Scientist: The target is cytosolic chorismate mutase 2 from maize. Its site is mostly helical, with hydrophobic patches among many charged side chains. The starting binder has 63 residues, with two helices joined by a loop.

Target sequence: MDAAGGDQLSLAAVRDALVRLEDSVVFALIERARHPRNAPAYAPAATAGEHSLVEFFVREAEALNAKAGHYQKPEDVPFFPQDLPSPLFPTKPSPKVLHPFASLVTVNDAIWKMYFDELLPLFTVDGDDGSYAQTVALDLACLQVLSQRIHIGKYVAEVKFKDAPQEYSRLIKEKDSNSLMDMLTFKAVEEKVKKRVEKKARTFGQNVTLDDNATAGDSECKVDPKVLSKLYDQWVMPLTKDVEVEYLLRRLD

Starting binder: MSNFSSATKAIIYSILTPIYNSALDEILKKNKNGDDAYELDDEVEEEHFKLVRLFKILKDKYV

In silico complex, binder last:
Amino acid sequence: MDAAGGDQLSLAAVRDALVRLEDSVVFALIERARHPRNAPAYAPAATAGEHSLVEFFVREAEALNAKAGHYQKPEDVPFFPQDLPSPLFPTKPSPKVLHPFASLVTVNDAIWKMYFDELLPLFTVDGDDGSYAQTVALDLACLQVLSQRIHIGKYVAEVKFKDAPQEYSRLIKEKDSNSLMDMLTFKAVEEKVKKRVEKKARTFGQNVTLDDNATAGDSECKVDPKVLSKLYDQWVMPLTKDVEVEYLLRRLD
Amino acid sequence: MSNFSSATKAIIYSILTPIYNSALDEILKKNKNGDDAYELDDEVEEEHFKLVRLFKILKDKYV
Repeated sequence: MDAAGGDQLSLAAVRDALVRLEDSVVFALIERARHPRNAPAYAPAATAGEHSLVEFFVREAEALNAKAGHYQKPEDVPFFPQDLPSPLFPTKPSPKVLHPFASLVTVNDAIWKMYFDELLPLFTVDGDDGSYAQTVALDLACLQVLSQRIHIGKYVAEVKFKDAPQEYSRLIKEKDSNSLMDMLTFKAVEEKVKKRVEKKARTFGQNVTLDDNATAGDSECKVDPKVLSKLYDQWVMPLTKDVEVEYLLRRLD
Repeated sequence: MSNFSSATKAIIYSILTPIYNSALDEILKKNKNGDDAYELDDEVEEEHFKLVRLFKILKDKYV
């Protein structure tokens, strides 16, 4: 989160990060959709200790990235945090704009399960083109941008807490997760977000934007734009609010 | 211009991406809605969609 250059977290910087990650989610899914499902990449392999190719690739990529100094920001959460190596070089201290326990908040297990069990079948066609290395790299890009977008909820929660600290503190002390969730839920805003994501997916997903023969009855979107609104409605926004609630419940510790 | 090499396309894409991000920064500075991180002013949102469309057209033409 680039707003960490000063001592304060700004709502505008959080909004900017959310908008950029929204674009990145749409772009990453459209790139992944260029390949069919490629199911052999997800089957256990004895040569990888019964991990699938995608799990092996993610574990190795995260180990490499950790050595390079990644995973220092609260929104940069590894999927396999156990036994990650230390950075090879000293990392730059980041400004502390979140509560220190932000690092304990993760929903990456739910993101992983959702991506492979629910999301991937919705936007990839059955088939096998043999391009497993490229496929798993695109899967990692999708997983990373989804994780970053959802874990921005830590910053959203901090901004909301600072705007109404007495109101949030009361619910936090009562451990009233349901009322916290209600305070964080704005249905009209959620509908706007879903419509915006769907429109972005339609705009960017078209193969021929200047086709004179492509009228209202000819759809060339490689990813159904409604998959993107469903992704946000059923998983991205609910998981982001889960992150917000879990952050807030720890905010006074 | 569809016959650029893969290396030339990668260079063009690497030029387009910072331009997109810089244009988006200027668009987002215009937002006046102060209360919700998930919401943009309608005018800002519309300008952003125009930028997305332009980026797609350029990417398809040169990348």

Colleague: None of these binders has been made or tested, so every structure and outcome is a prediction.

Scientist: Round 1 makes the binder edits G34->A, D36->E and Y38->D. On the target, G34 grazes L11 and R15, D36 contacts R15 and V189, and Y38 packs on L18 and V156 and hydrogen-bonds to R196 and E244. Is binding up, down or flat?

Colleague: About flat in the prediction, so the start remains the running best. E36 and D38 form salt bridges with target K160 and R149, perhaps offsetting the lost ring and binder E39's lost bridge to target K192.

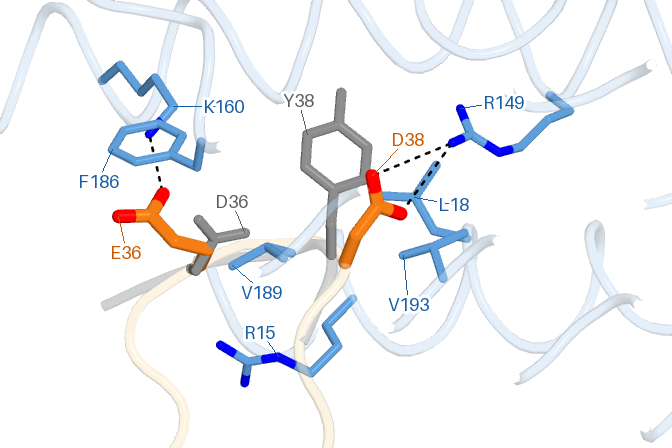
Y38->D and D36->E near target R149 and K160, with old side chains gray, new ones orange and target residues blue. These views use one predicted model apiece and draw its polar contacts as dashes; the text goes by what most predictions agree on, which may be fewer bonds.

Scientist: Round 2 tries Y20->K, E39->D and E45->Y. Y20 hydrogen-bonds to target D23, while E39 and E45 pair with target K192 and R196. Is the interaction likely to be reinforced?

Colleague: No, it is likely to be badly undermined. The model cannot place this binder reliably, and no single edit can be blamed.

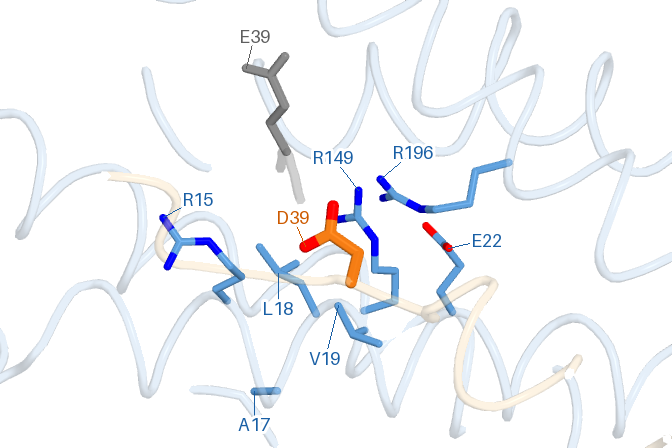
E39->D laid onto the earlier pose, near target R15, V19 and R196.

Scientist: Round 3 is E39->S alone. Besides pairing with target K192, this loop glutamate contacts R15 and V189. Does the edit reduce affinity?

Colleague: Probably, going by the prediction, so it is dropped. Serine only brushes the target, and seems too short and too neutral to replace the acid.

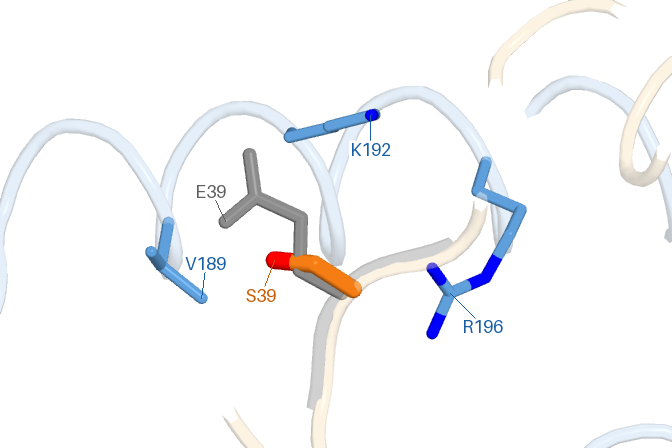
E39->S beside target V189, K192 and R196.

Scientist: Round 4 is E45->L, in the second helix, where the glutamate lies against target R196 and forms a salt bridge with it. How well does this binder bind?

Colleague: Less well than before, the model predicts. Leucine keeps the packing but cannot pair with arginine, and binder D42 also loses its bridge to target K192. Charge appears to matter here.

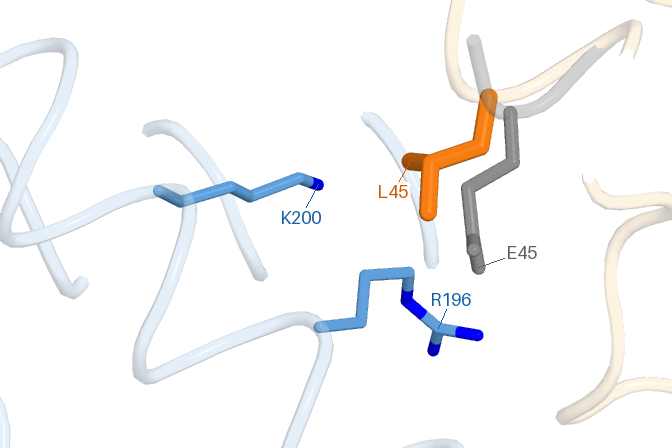
E45->L beside target R196 and K200.

Scientist: Round 5 combines A37->V, R53->K and L54->F. A37 sits loosely by target L11, V14, L18 and V156, R53 grazes target T203, and L54 has no lasting contact. Does this raise, lower or preserve binding?

Colleague: It raises predicted binding, and all three edits enter the running best. V37 packs into that hydrophobic patch, K53 rests on T203, and F54 stays off the target. Closer packing may help, but the credit cannot be divided.

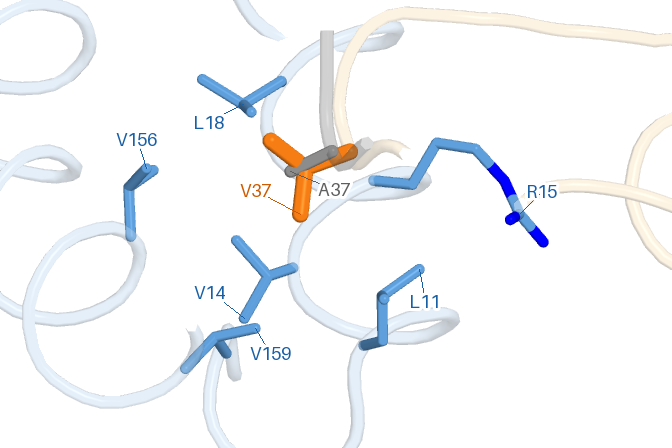
A37->V among target L11, V14, L18 and V156.

Scientist: Round 6 is N21->F, in the first helix, where the asparagine hardly reaches target R20. What does it do to the strength of the complex?

Colleague: It is predicted to strengthen it, and F21 is carried forward. The ring lies against target R20, D23 and F27, probably covering surface that the small amide left exposed. Binder Y13 also gains contact with target E31.

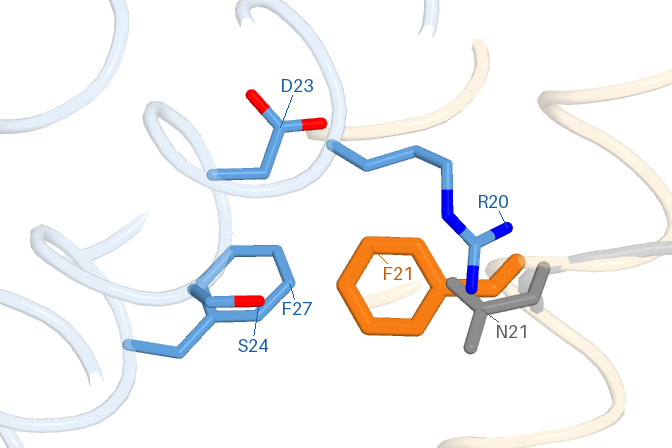
N21->F beside target R20, D23, S24 and F27.

Scientist: Round 7 is F49->K. This ring in the second helix rests on target R196, K199 and K200. Up, down or flat?

Colleague: Far down in the prediction, with no dependable pose. A ring can pack on the long carbon stems of those side chains, whereas lysine presumably meets repulsion from their charged tips.

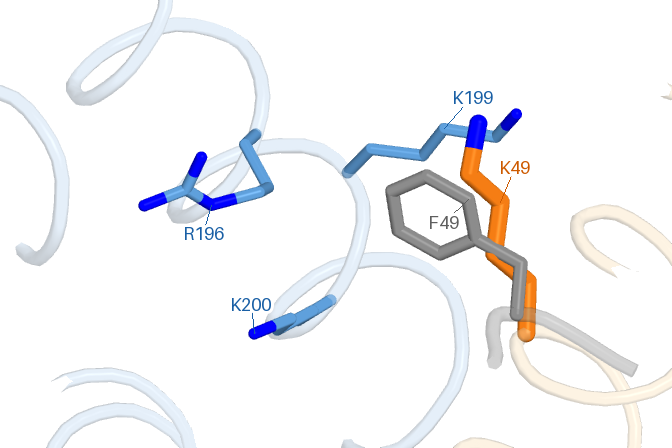
F49->K laid onto the earlier pose, beside target R196, K199 and K200.

Scientist: Round 8 is V37->A, removing the valine that packs on target L11, V14, L18 and V156. Is the interaction likely to be reinforced?

Colleague: No, it is likely left about as is, and the running best keeps V37. Alanine makes only glancing contact, so the valine alone seems not to explain round 5.

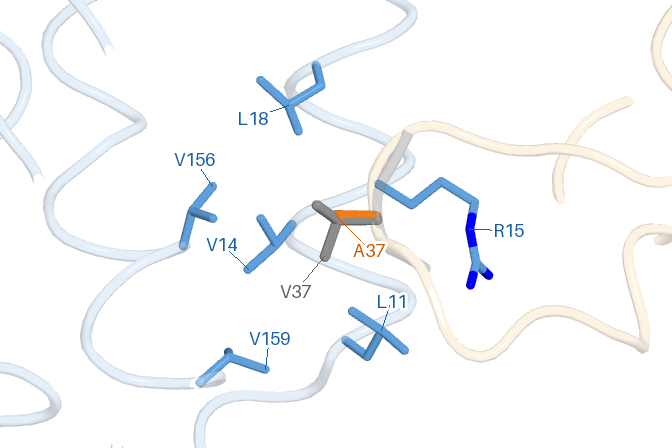
V37->A among target L11, V14, L18 and V156.

Scientist: Round 9 brings F21->I, E45->D and K56->F. F21 covers target R20, D23 and F27, E45 pairs with target R196, and K56 lies on target F204. Does this reduce affinity?

Colleague: Yes, predicted affinity falls sharply. I21 and D45 scarcely reach their partners. F56 packs on target F27, F204 and K222, but any benefit is apparently outweighed.

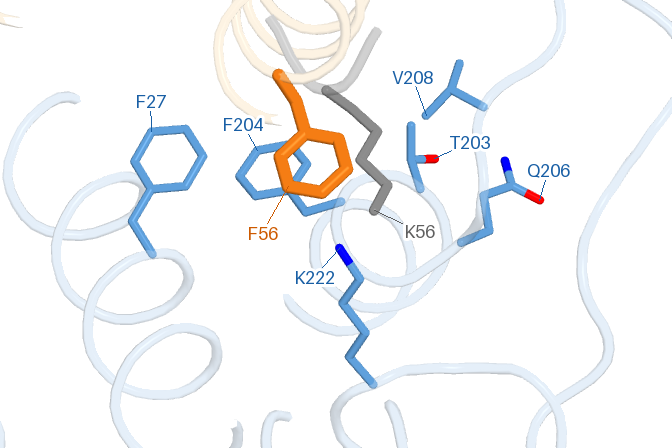
K56->F near target F27, F204 and K222.

Scientist: Round 10 is Y38->Q. The loop tyrosine now packs on target L18, V189 and V193, with a backbone hydrogen bond to R196. How well does the variant bind?

Colleague: Much less well, according to the model. The backbone bond survives, but the packing goes and the binder shifts. Glutamine offers neither the ring nor the charge that aspartate brought in round 1, which may be why.

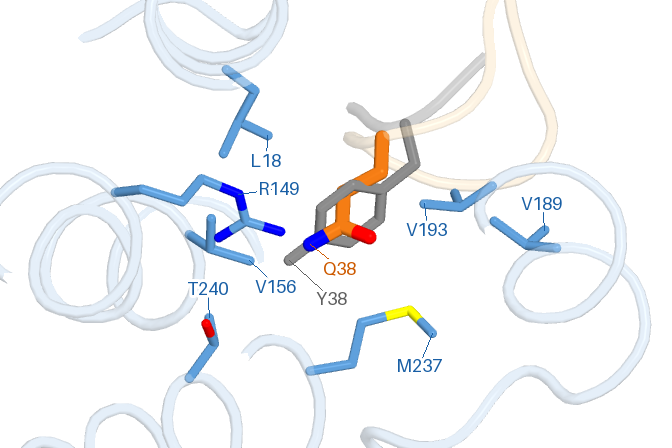
Y38->Q near target L18, R149, V189 and V193.

Scientist: Round 11 joins D36->E, V37->A and Y38->D. D36 skims target L11, R15 and V189, while V37 and Y38 pack around target L18. Is binding raised, lowered or preserved?

Colleague: Roughly preserved in the prediction, so the running best stands. E36 and D38 again pair with target K160 and R149. The loop seems able to trade hydrophobic packing for salt bridges.

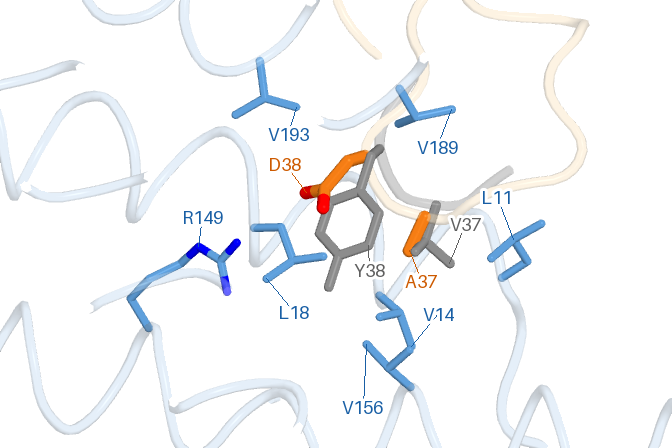
Y38->D and V37->A near target L18, R149 and V156.

Scientist: Round 12 is E39->D alone. The glutamate touches target V189 and pairs with K192. What happens to the strength of the complex?

Colleague: Nothing notable is predicted, and E39 stays. The shorter acid still reaches K192. That points to Y20->K or E45->Y as the trouble in round 2, though the surrounding design has since changed.

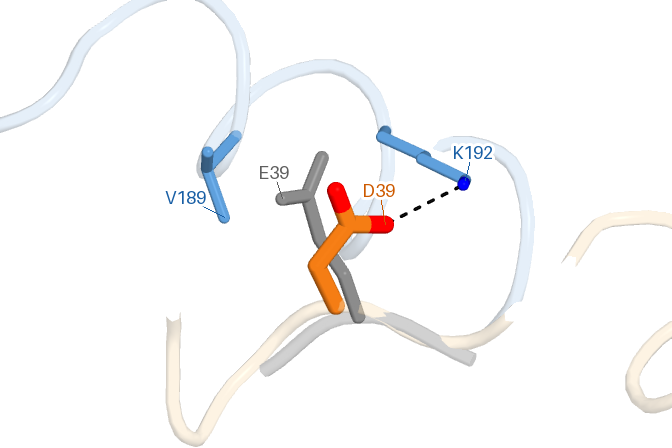
E39->D beside target V189 and K192.

Scientist: Round 13 is L24->E. This leucine in the first helix packs on target V19 and R20. Up, down or flat?

Colleague: Steeply down as modelled, and the binder finds no trustworthy placement. Despite the nearby arginine, an acid is probably costly to bury against V19 and close to target D23.

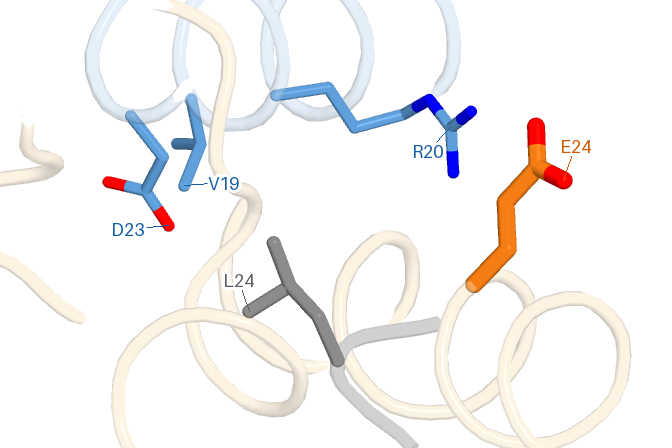
L24->E laid onto the earlier pose, beside target V19, R20 and D23.

Scientist: Round 14 has F21->N, D36->E and V52->L. F21 lies on target R20, D23 and F27, D36 is at the fringe by target R15, and V52 packs on target T203 and F204. Is the interaction likely to be reinforced?

Colleague: No, likely undermined. L52 adds contact with target F27 and K200, and E36 stays at the fringe, but N21 holds only R20. Given round 6, losing the ring is the probable cause.

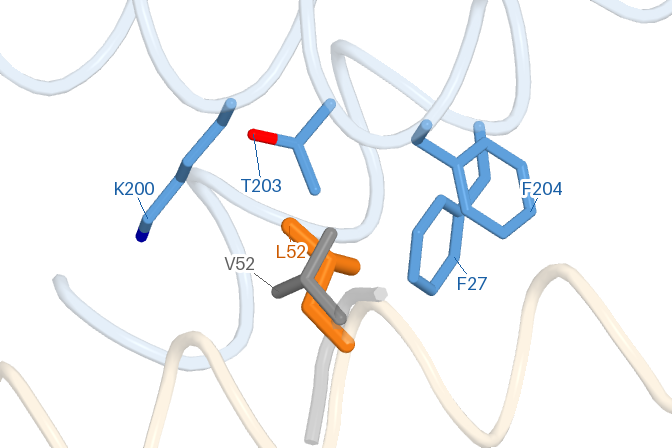
V52->L among target F27, K200, T203 and F204.

Scientist: Round 15 is L24->H, again replacing the leucine against target V19 and R20. Does it reduce affinity?

Colleague: Yes, by a large predicted margin. Histidine touches the same residues, so the contacts do not explain it. Together with glutamate, it suggests this spot tolerates polar side chains poorly.

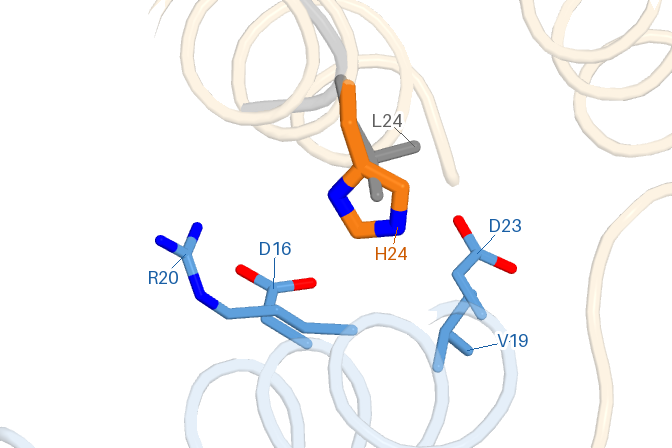
L24->H near target D16, V19, R20 and D23.

Scientist: Round 16 is V52->L alone, where the valine in the second helix meets target T203 and F204. How well does this binder bind?

Colleague: Better than before in the prediction, making it the running best. Leucine keeps those contacts and extends to target F27 and K200, probably filling the space more fully. In round 14, the accompanying edits apparently masked this benefit.

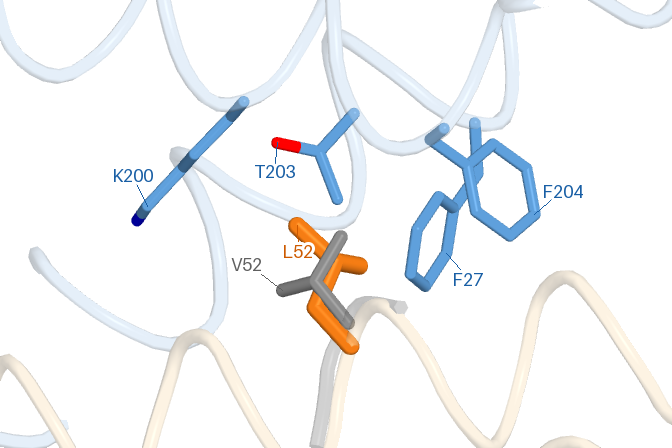
V52->L beside target F27, K200, T203 and F204.

Scientist: Which design is best overall?

Colleague: That one, carrying N21->F, A37->V, V52->L, R53->K and L54->F. It is predicted to bind far better than the start, with a confidently modelled interface.

Final binder: MSNFSSATKAIIYSILTPIYFSALDEILKKNKNGDDVYELDDEVEEEHFKLLKFFKILKDKYV

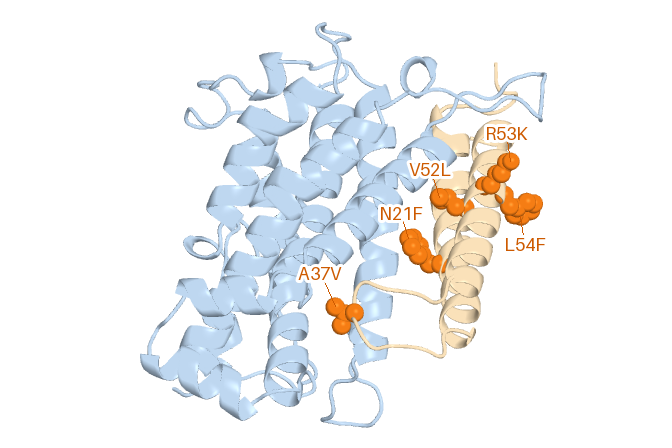
The whole final complex, with the target pale blue, the binder pale orange and the changed side chains as orange spheres.

Scientist: So what does this target want from a binder?

Colleague: The predictions favor hydrophobic packing across both helices: an aromatic ring at binder position 21 against target R20 and F27, leucine at 24 by target R20, phenylalanine at 49 along target R196, K199 and K200, and leucine at 52 between target F27 and F204.

In the loop, they favor tyrosine at 38, though aspartate serves about as well alongside E36, and either acid at 39 for target K192. Position 37 accepts alanine or valine. Glutamate is preferred to leucine at 45, although its bridge to target R196 is not evident in the final model.

They argue against polar residues at 24, lysine at 49, glutamine at 38, giving up the ring at 21 and, less certainly, serine at 39.